Scientist: The target is the PEP-utilising enzyme mobile domain-containing protein from an Acidimicrobiaceae bacterium.

Target sequence: MEQIGRGDPTYEFGTARGTWRRLEGPGDVLDLMDRGAEGIVAVIRDAGATFLSPIFDELAGVVCTGGTIRSHIGIVSREFRVPGVIAADLSSEPPDGTLVELDGATGTVTRIEP

Starting minibinder sequence: QEEYEEEEGDSKFINFIVVFLFELYDLLTLILRLLSRKFPGYSRFIRRLIRELRDILRRFLREYRDRRRRQ

Computed backbone of the complex, before any changes:
Amino acid sequence: MEQIGRGDPTYEFGTARGTWRRLEGPGDVLDLMDRGAEGIVAVIRDAGATFLSPIFDELAGVVCTGGTIRSHIGIVSREFRVPGVIAADLSSEPPDGTLVELDGATGTVTRIEP
Amino acid sequence: QEEYEEEEGDSKFINFIVVFLFELYDLLTLILRLLSRKFPGYSRFIRRLIRELRDILRRFLREYRDRRRRQ
């Protein structure tokens, strides 16, 4: 297992696993609305972003490289109980499709390999 | 110059409309989900309503994307 980043967990969710998916805006979300977002860890830059809203409750988790736990993404993560790591400092970024794990106690993001 | 400003203004206006629709959707579904938790007897109806709102948003975004492709 390789740690790829660390941030502030949005609440104490234990651990959560999902498939890394970088999302940059509304266009990326439309594809997920059509295909479904189950099992995806959405990775975004803007903690105030609302474009995740239509798929948010389907997500396995969210990782945001900006903001604070009081930001919009932090608020909705807590309200919908979707695991989140915010203000993440990523030392590396794996390709989309990589299985990752979020730790709700430490805020670490790790790459899971067989 | 004026032509360039109108094109930039249109792009910013379109982005504003898209952001506004997502913000409105986010707010409405948050309220509806909170109501569903407080009144579990209505949860099926509320989930259906959220699905309908999501479908409306999807149709708008798809039509918008399709028009951009036809240019």

Colleague: All the structures and binding outcomes here are computed, not measured.

Scientist: Say we engineer D26A into the binder. Gain, loss, or no real change?

Colleague: No real change is predicted. The edit trims an acidic side chain in the binder's first helix to a methyl group. Neither version settles into a reliable position on the target, so there are no contacts to compare. The starting design remains our template.

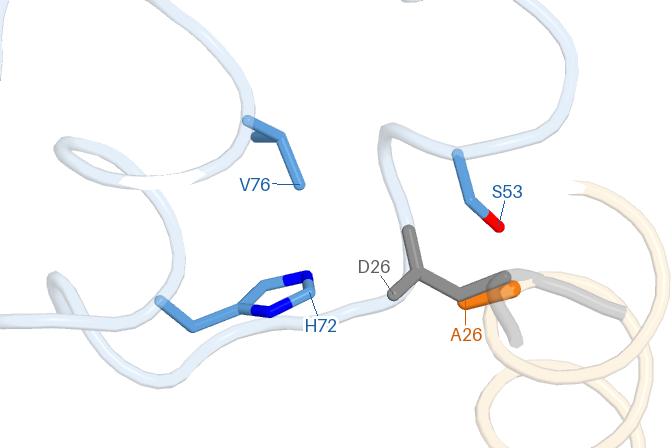
Binder edit D26A near target S53, H72 and V76, with the old side chain gray, the new one orange and target residues blue. In every panel, a dashed line is a polar contact in that particular model; the text follows the consensus of the predictions, so the two can differ.

Scientist: Is the combination of D26S, L30Y and R65W an upgrade?

Colleague: More of a predicted sidegrade. The first helix gets a small hydroxyl and an aromatic ring, and the second swaps a positive charge for a bulky ring. The binder's placement is still uncertain, and we keep none of them.

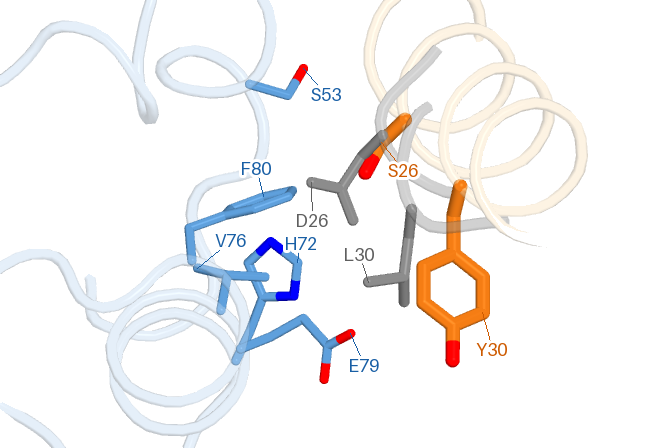
Binder edits D26S and L30Y with target S53, H72, V76, E79 and F80.

Scientist: Following E23D and D26P, how does the binder compare with the template?

Colleague: It is predicted to bind worse, again without a trustworthy pose. Both edits fall in the first helix. Proline breaks helical hydrogen bonding and aspartate favors helices less than glutamate, so either might unsettle it. The template stays.

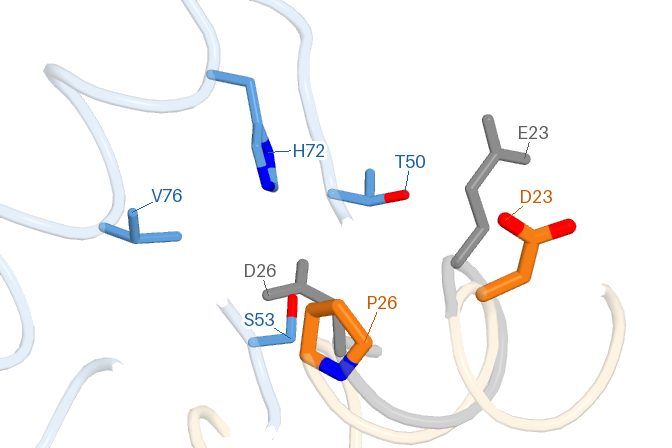
Binder edits D26P and E23D with target T50, S53, H72 and V76.

Scientist: If I introduce Y25W, R33N and R62Y, what happens to binding?

Colleague: Predicted binding decreases. We enlarge a ring in the first helix and remove a positive charge from each helix. The target is acidic overall, so losing arginines may hurt, but no dependable contacts support that guess. These edits are dropped.

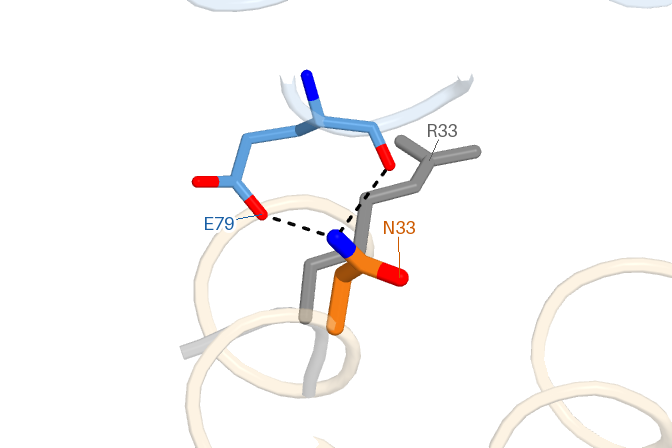
Binder edit R33N near target E79, with the old binder laid onto the new pose.

Scientist: In your view, is R54S a gain or a loss?

Colleague: Seemingly a loss, going by the prediction. Neither version docks convincingly, but this single edit suggests that the long, positive side chain in the binder's second helix offers something serine cannot. We keep R54.

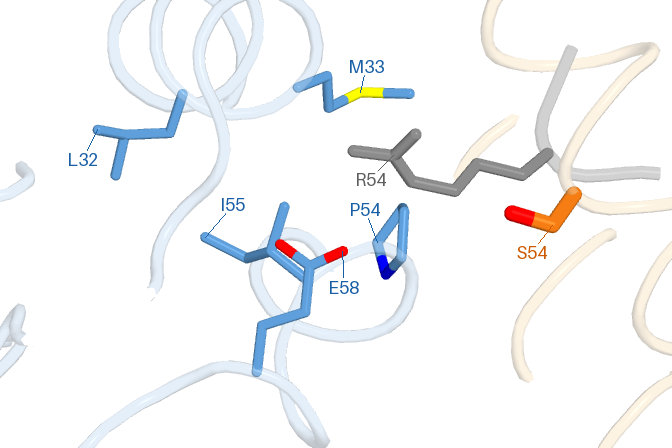
Binder edit R54S with target L32, M33, P54, I55 and E58.

Scientist: Which direction does affinity move with F39H?

Colleague: Upward, in the model, and the binder now has a credible pose. Yet its H39 sits in a loop and makes no lasting contact with the target, so contacts don't explain the gain. A more polar ring might influence how the helices sit together. F39H enters the template.

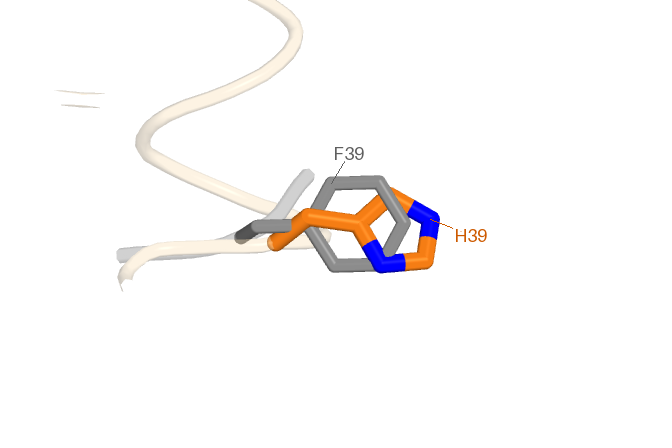
Binder edit F39H, with the old binder laid onto the new pose and no target residue close enough to draw.

Scientist: Suppose we make E23T. Gain, loss, or no real change?

Colleague: A predicted loss. Binder E23, in the first helix, only grazes target T50, yet with threonine the pose becomes uncertain. Threonine is shorter and branches next to the backbone, so it may lose that reach or weaken the helix. E23 stays.

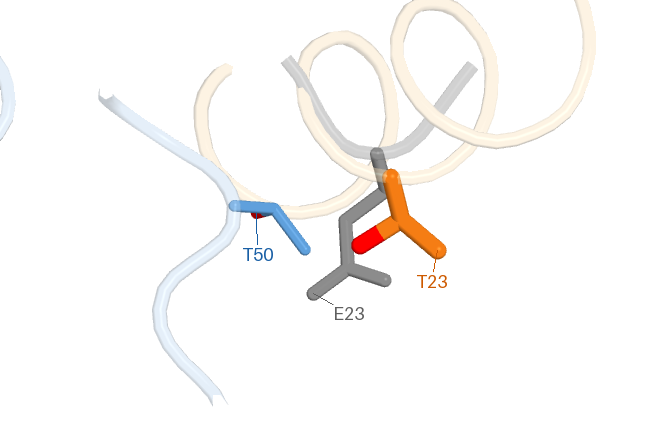
Binder edit E23T beside target T50.

Scientist: Is L30F together with R65L an upgrade?

Colleague: Yes, a predicted upgrade. In the first helix, binder L30 just brushes target V76, whereas F30 rests against target E79. In the second, binder R65 lies against target L30, and L65 keeps that contact while adding target G27. A nonpolar side chain plausibly suits that greasy patch.

Elsewhere, binder D26 gains a hydrogen bond to target S53 and binder R33 a salt bridge with target D57, while binder L57 loses touch with target M33. We can't divide the credit, and both edits go forward.

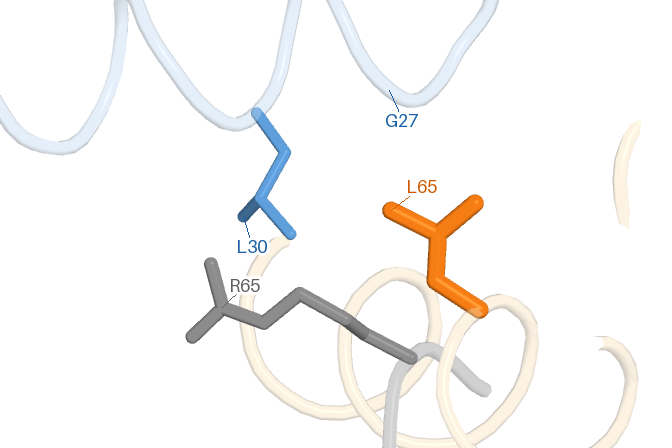
Binder edit R65L with target G27 and L30.

Scientist: After F22V and F30K, how does the binder compare with the template?

Colleague: It is predicted to bind far worse, and loses its defined pose. Both edits remove rings from the first helix. In the template, binder F22 nestles among target P26, T50, F51 and P54, a largely nonpolar surface that valine is probably too small to cover. Lysine could in principle pair with target E79, which binder F30 touches, but no rescue appears. I suspect F22V more, though it isn't isolated. Both phenylalanines stay.

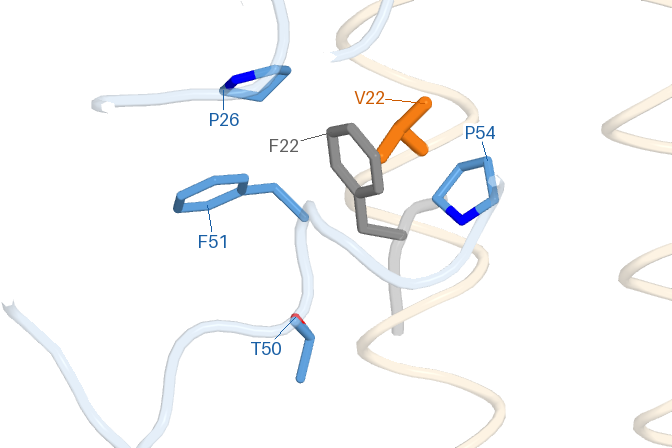
Binder edit F22V with target P26, T50, F51 and P54.

Scientist: What happens to binding if I introduce R54N, L57V and R62L?

Colleague: Predicted binding drops sharply, and no reliable pose remains. All three sit in the second helix. In the template, binder R54 leans on target M33, hydrogen bonds to the backbone of target M33 and P54, and forms a salt bridge with target E58. Binder L57 touches target P54, and binder R62 pairs with target D34.

The edits remove the charges behind both salt bridges and shorten a nonpolar contact, so any could contribute. We discard them.

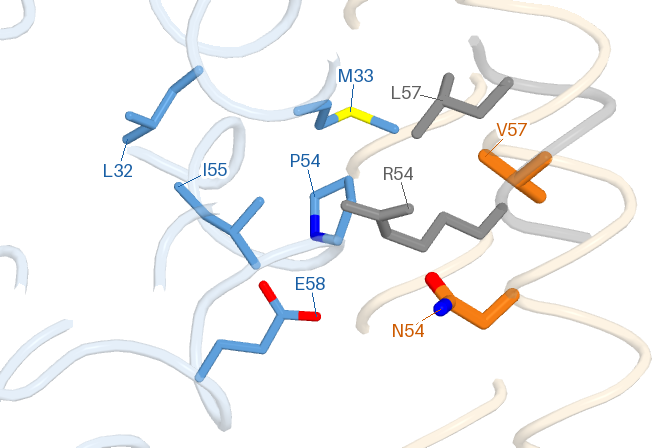
Binder edits R54N and L57V with target L32, M33, P54, I55 and E58.

Scientist: Would you call D26E, R54K and D66E together a gain or a loss?

Colleague: Seemingly a gain, by prediction. Binder D26 touches and hydrogen bonds to target S53. The longer E26 still touches it, but bonds to target H72 instead.

Binder K54 preserves the salt bridge with target E58, the contact with target M33 and the bond to target P54's backbone. It gives up the bond to M33's backbone and adds packing against P54. Unlike serine or asparagine, lysine retains arginine's charge and much of its reach. Position 66, in the second helix, has no persistent target contact either way. All three join the template, with their separate contributions unknown.

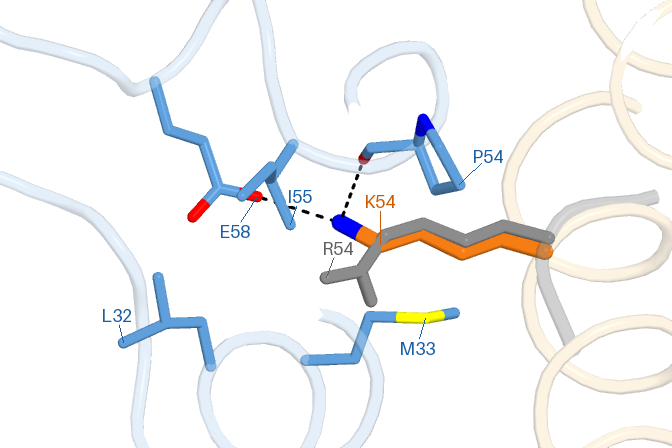
Binder edit R54K with target L32, M33, P54, I55 and E58.

Scientist: Which way does affinity move with L57K and L61M?

Colleague: Steeply downward in the prediction, with the placement no longer trustworthy. These second-helix leucines cover nonpolar spots, binder L57 on target P54 and binder L61 on target L30. Burying lysine's charge could be costly, while methionine is a milder change, though the pair doesn't establish which is responsible. We retain both leucines.

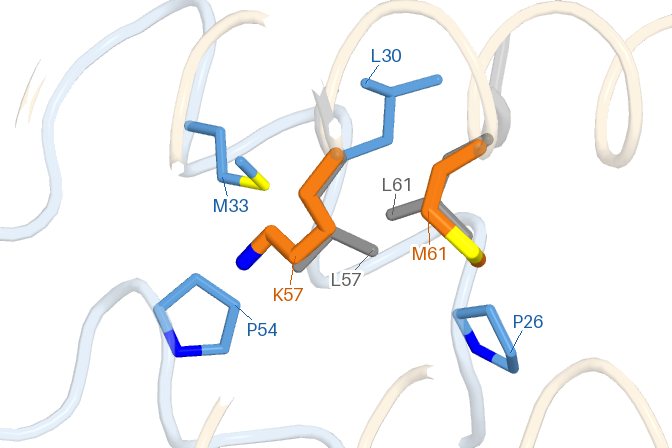
Binder edits L61M and L57K with target P26, L30, M33 and P54, the variant laid onto the earlier design's pose.

Scientist: Say we put in E26I. Gain, loss, or little change?

Colleague: A large predicted loss. Binder E26 lies against target S53 and hydrogen bonds to target H72, and with isoleucine there is no convincing pose. Its side chain cannot make that bond, and its branched shape may fit poorly. The template keeps E26.

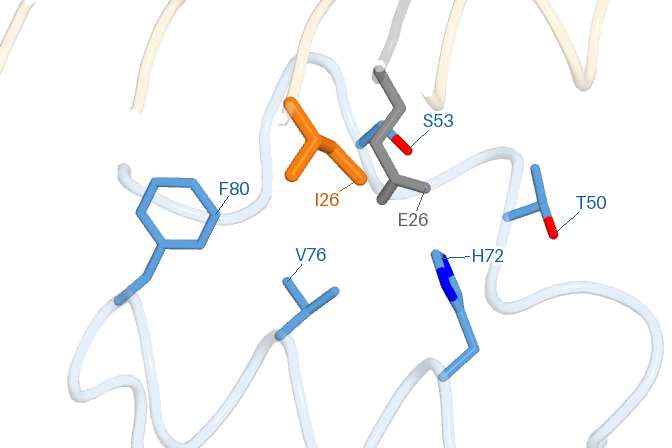
Binder edit E26I with target T50, S53, H72, V76 and F80.

Scientist: Is E26F an upgrade?

Colleague: No, a predicted downgrade, though milder than isoleucine. The ring keeps contact with target S53 and reaches target V76 and F80, while binder R62 picks up contact with target L30. But the hydrogen bond to target H72 is gone. I infer that extra nonpolar packing doesn't repay the lost polar interaction, so glutamate stays.

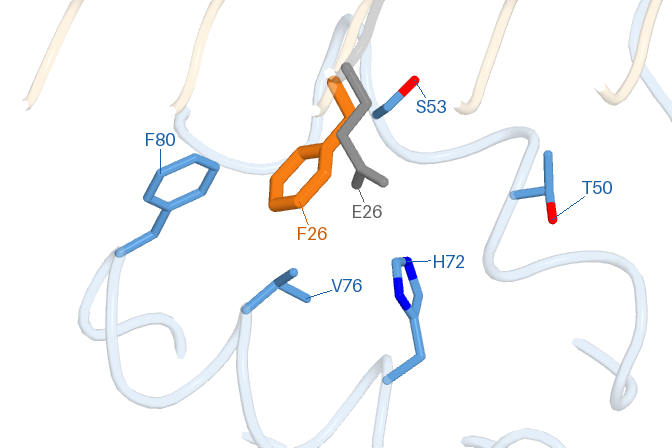
Binder edit E26F with target T50, S53, H72, V76 and F80.

Scientist: Following Y64L, how does the binder compare with the template?

Colleague: It is predicted to bind better. Neither residue at this second-helix position keeps contact with the target, but neighboring binder L65 shifts from target L30 to target P26. Leucine favors helices and may adjust how this one sits, so the benefit looks indirect. Y64L is carried forward.

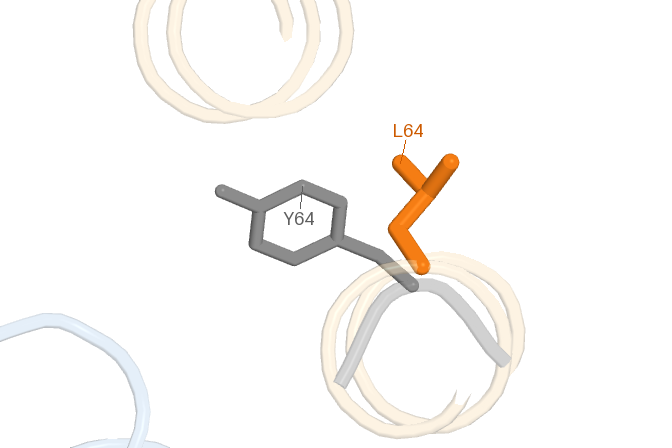
Binder edit Y64L, with no target residue close enough to draw.

Scientist: If I introduce R67A, what happens to binding?

Colleague: Predicted binding stays about level. Neither arginine nor alanine at this second-helix position engages the target consistently, which may explain the tolerance. Binder F22 loses its contact with target T50, at no clear cost. The template is unchanged.

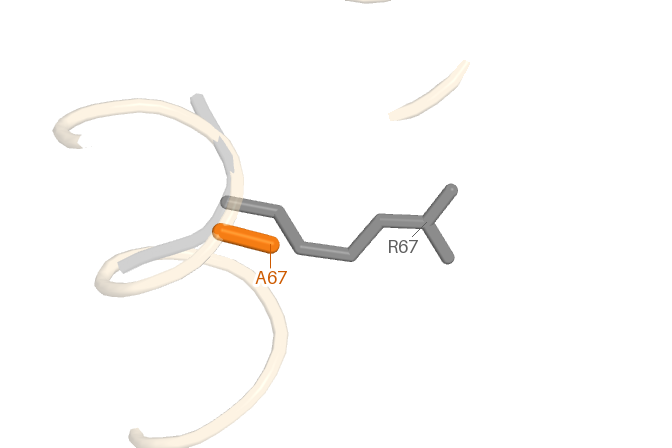
Binder edit R67A, with no target residue close enough to draw.

Scientist: Which design comes out best overall?

Colleague: The template from the Y64L round, carrying D26E, L30F, F39H, R54K, Y64L, R65L and D66E. It has a confident modelled interface and is predicted to bind far better than the start.

Its sequence is: QEEYEEEEGDSKFINFIVVFLFELYELLTFILRLLSRKHPGYSRFIRRLIRELKDILRRFLRELLERRRRQ

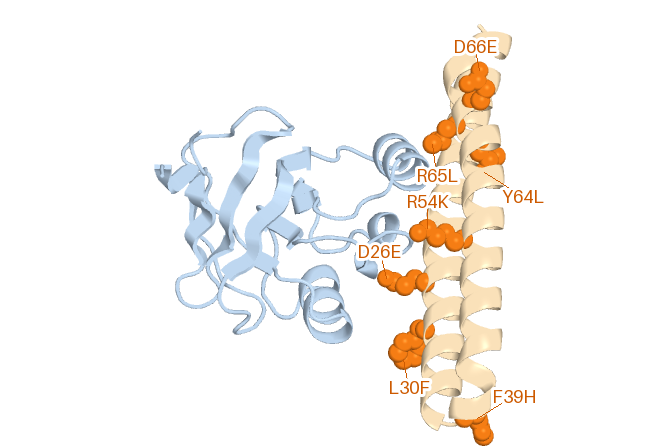
The whole final complex, with the target pale blue, the binder pale orange and side chains that differ from the start as orange spheres.

Scientist: So what does this target want from a binder?

Colleague: The predictions favor nonpolar packing from both helices, flanked by long polar side chains. Binder F22 supplies a broad ring against target P26, T50, F51 and P54. Binder V18 and L65 also cover target P26, binder L57 meets target P54, and binder Y25 spans target S53 and P54. Several of these positions go untested alone, so their preferences remain inferences.

Around that center, the models favor glutamate at binder 26 to bond with target H72, and binder E23 beside target T50. They also favor long, positive side chains facing the target's acids: binder K54 pairs with target E58, and binder R58 and R62 with target D34. Binder R58 additionally touches target L30 and bonds to target M33's backbone, while binder R33 rests on target F80. Away from the interface, binder H39 and L64 each improve predicted binding.

On the binder, the predictions argue against isoleucine or phenylalanine at 26, threonine at 23, and a short, neutral residue at 54. More tentatively, since those edits come in groups, they discourage shrinking F22, shortening or charging L57, and removing the charge of R62.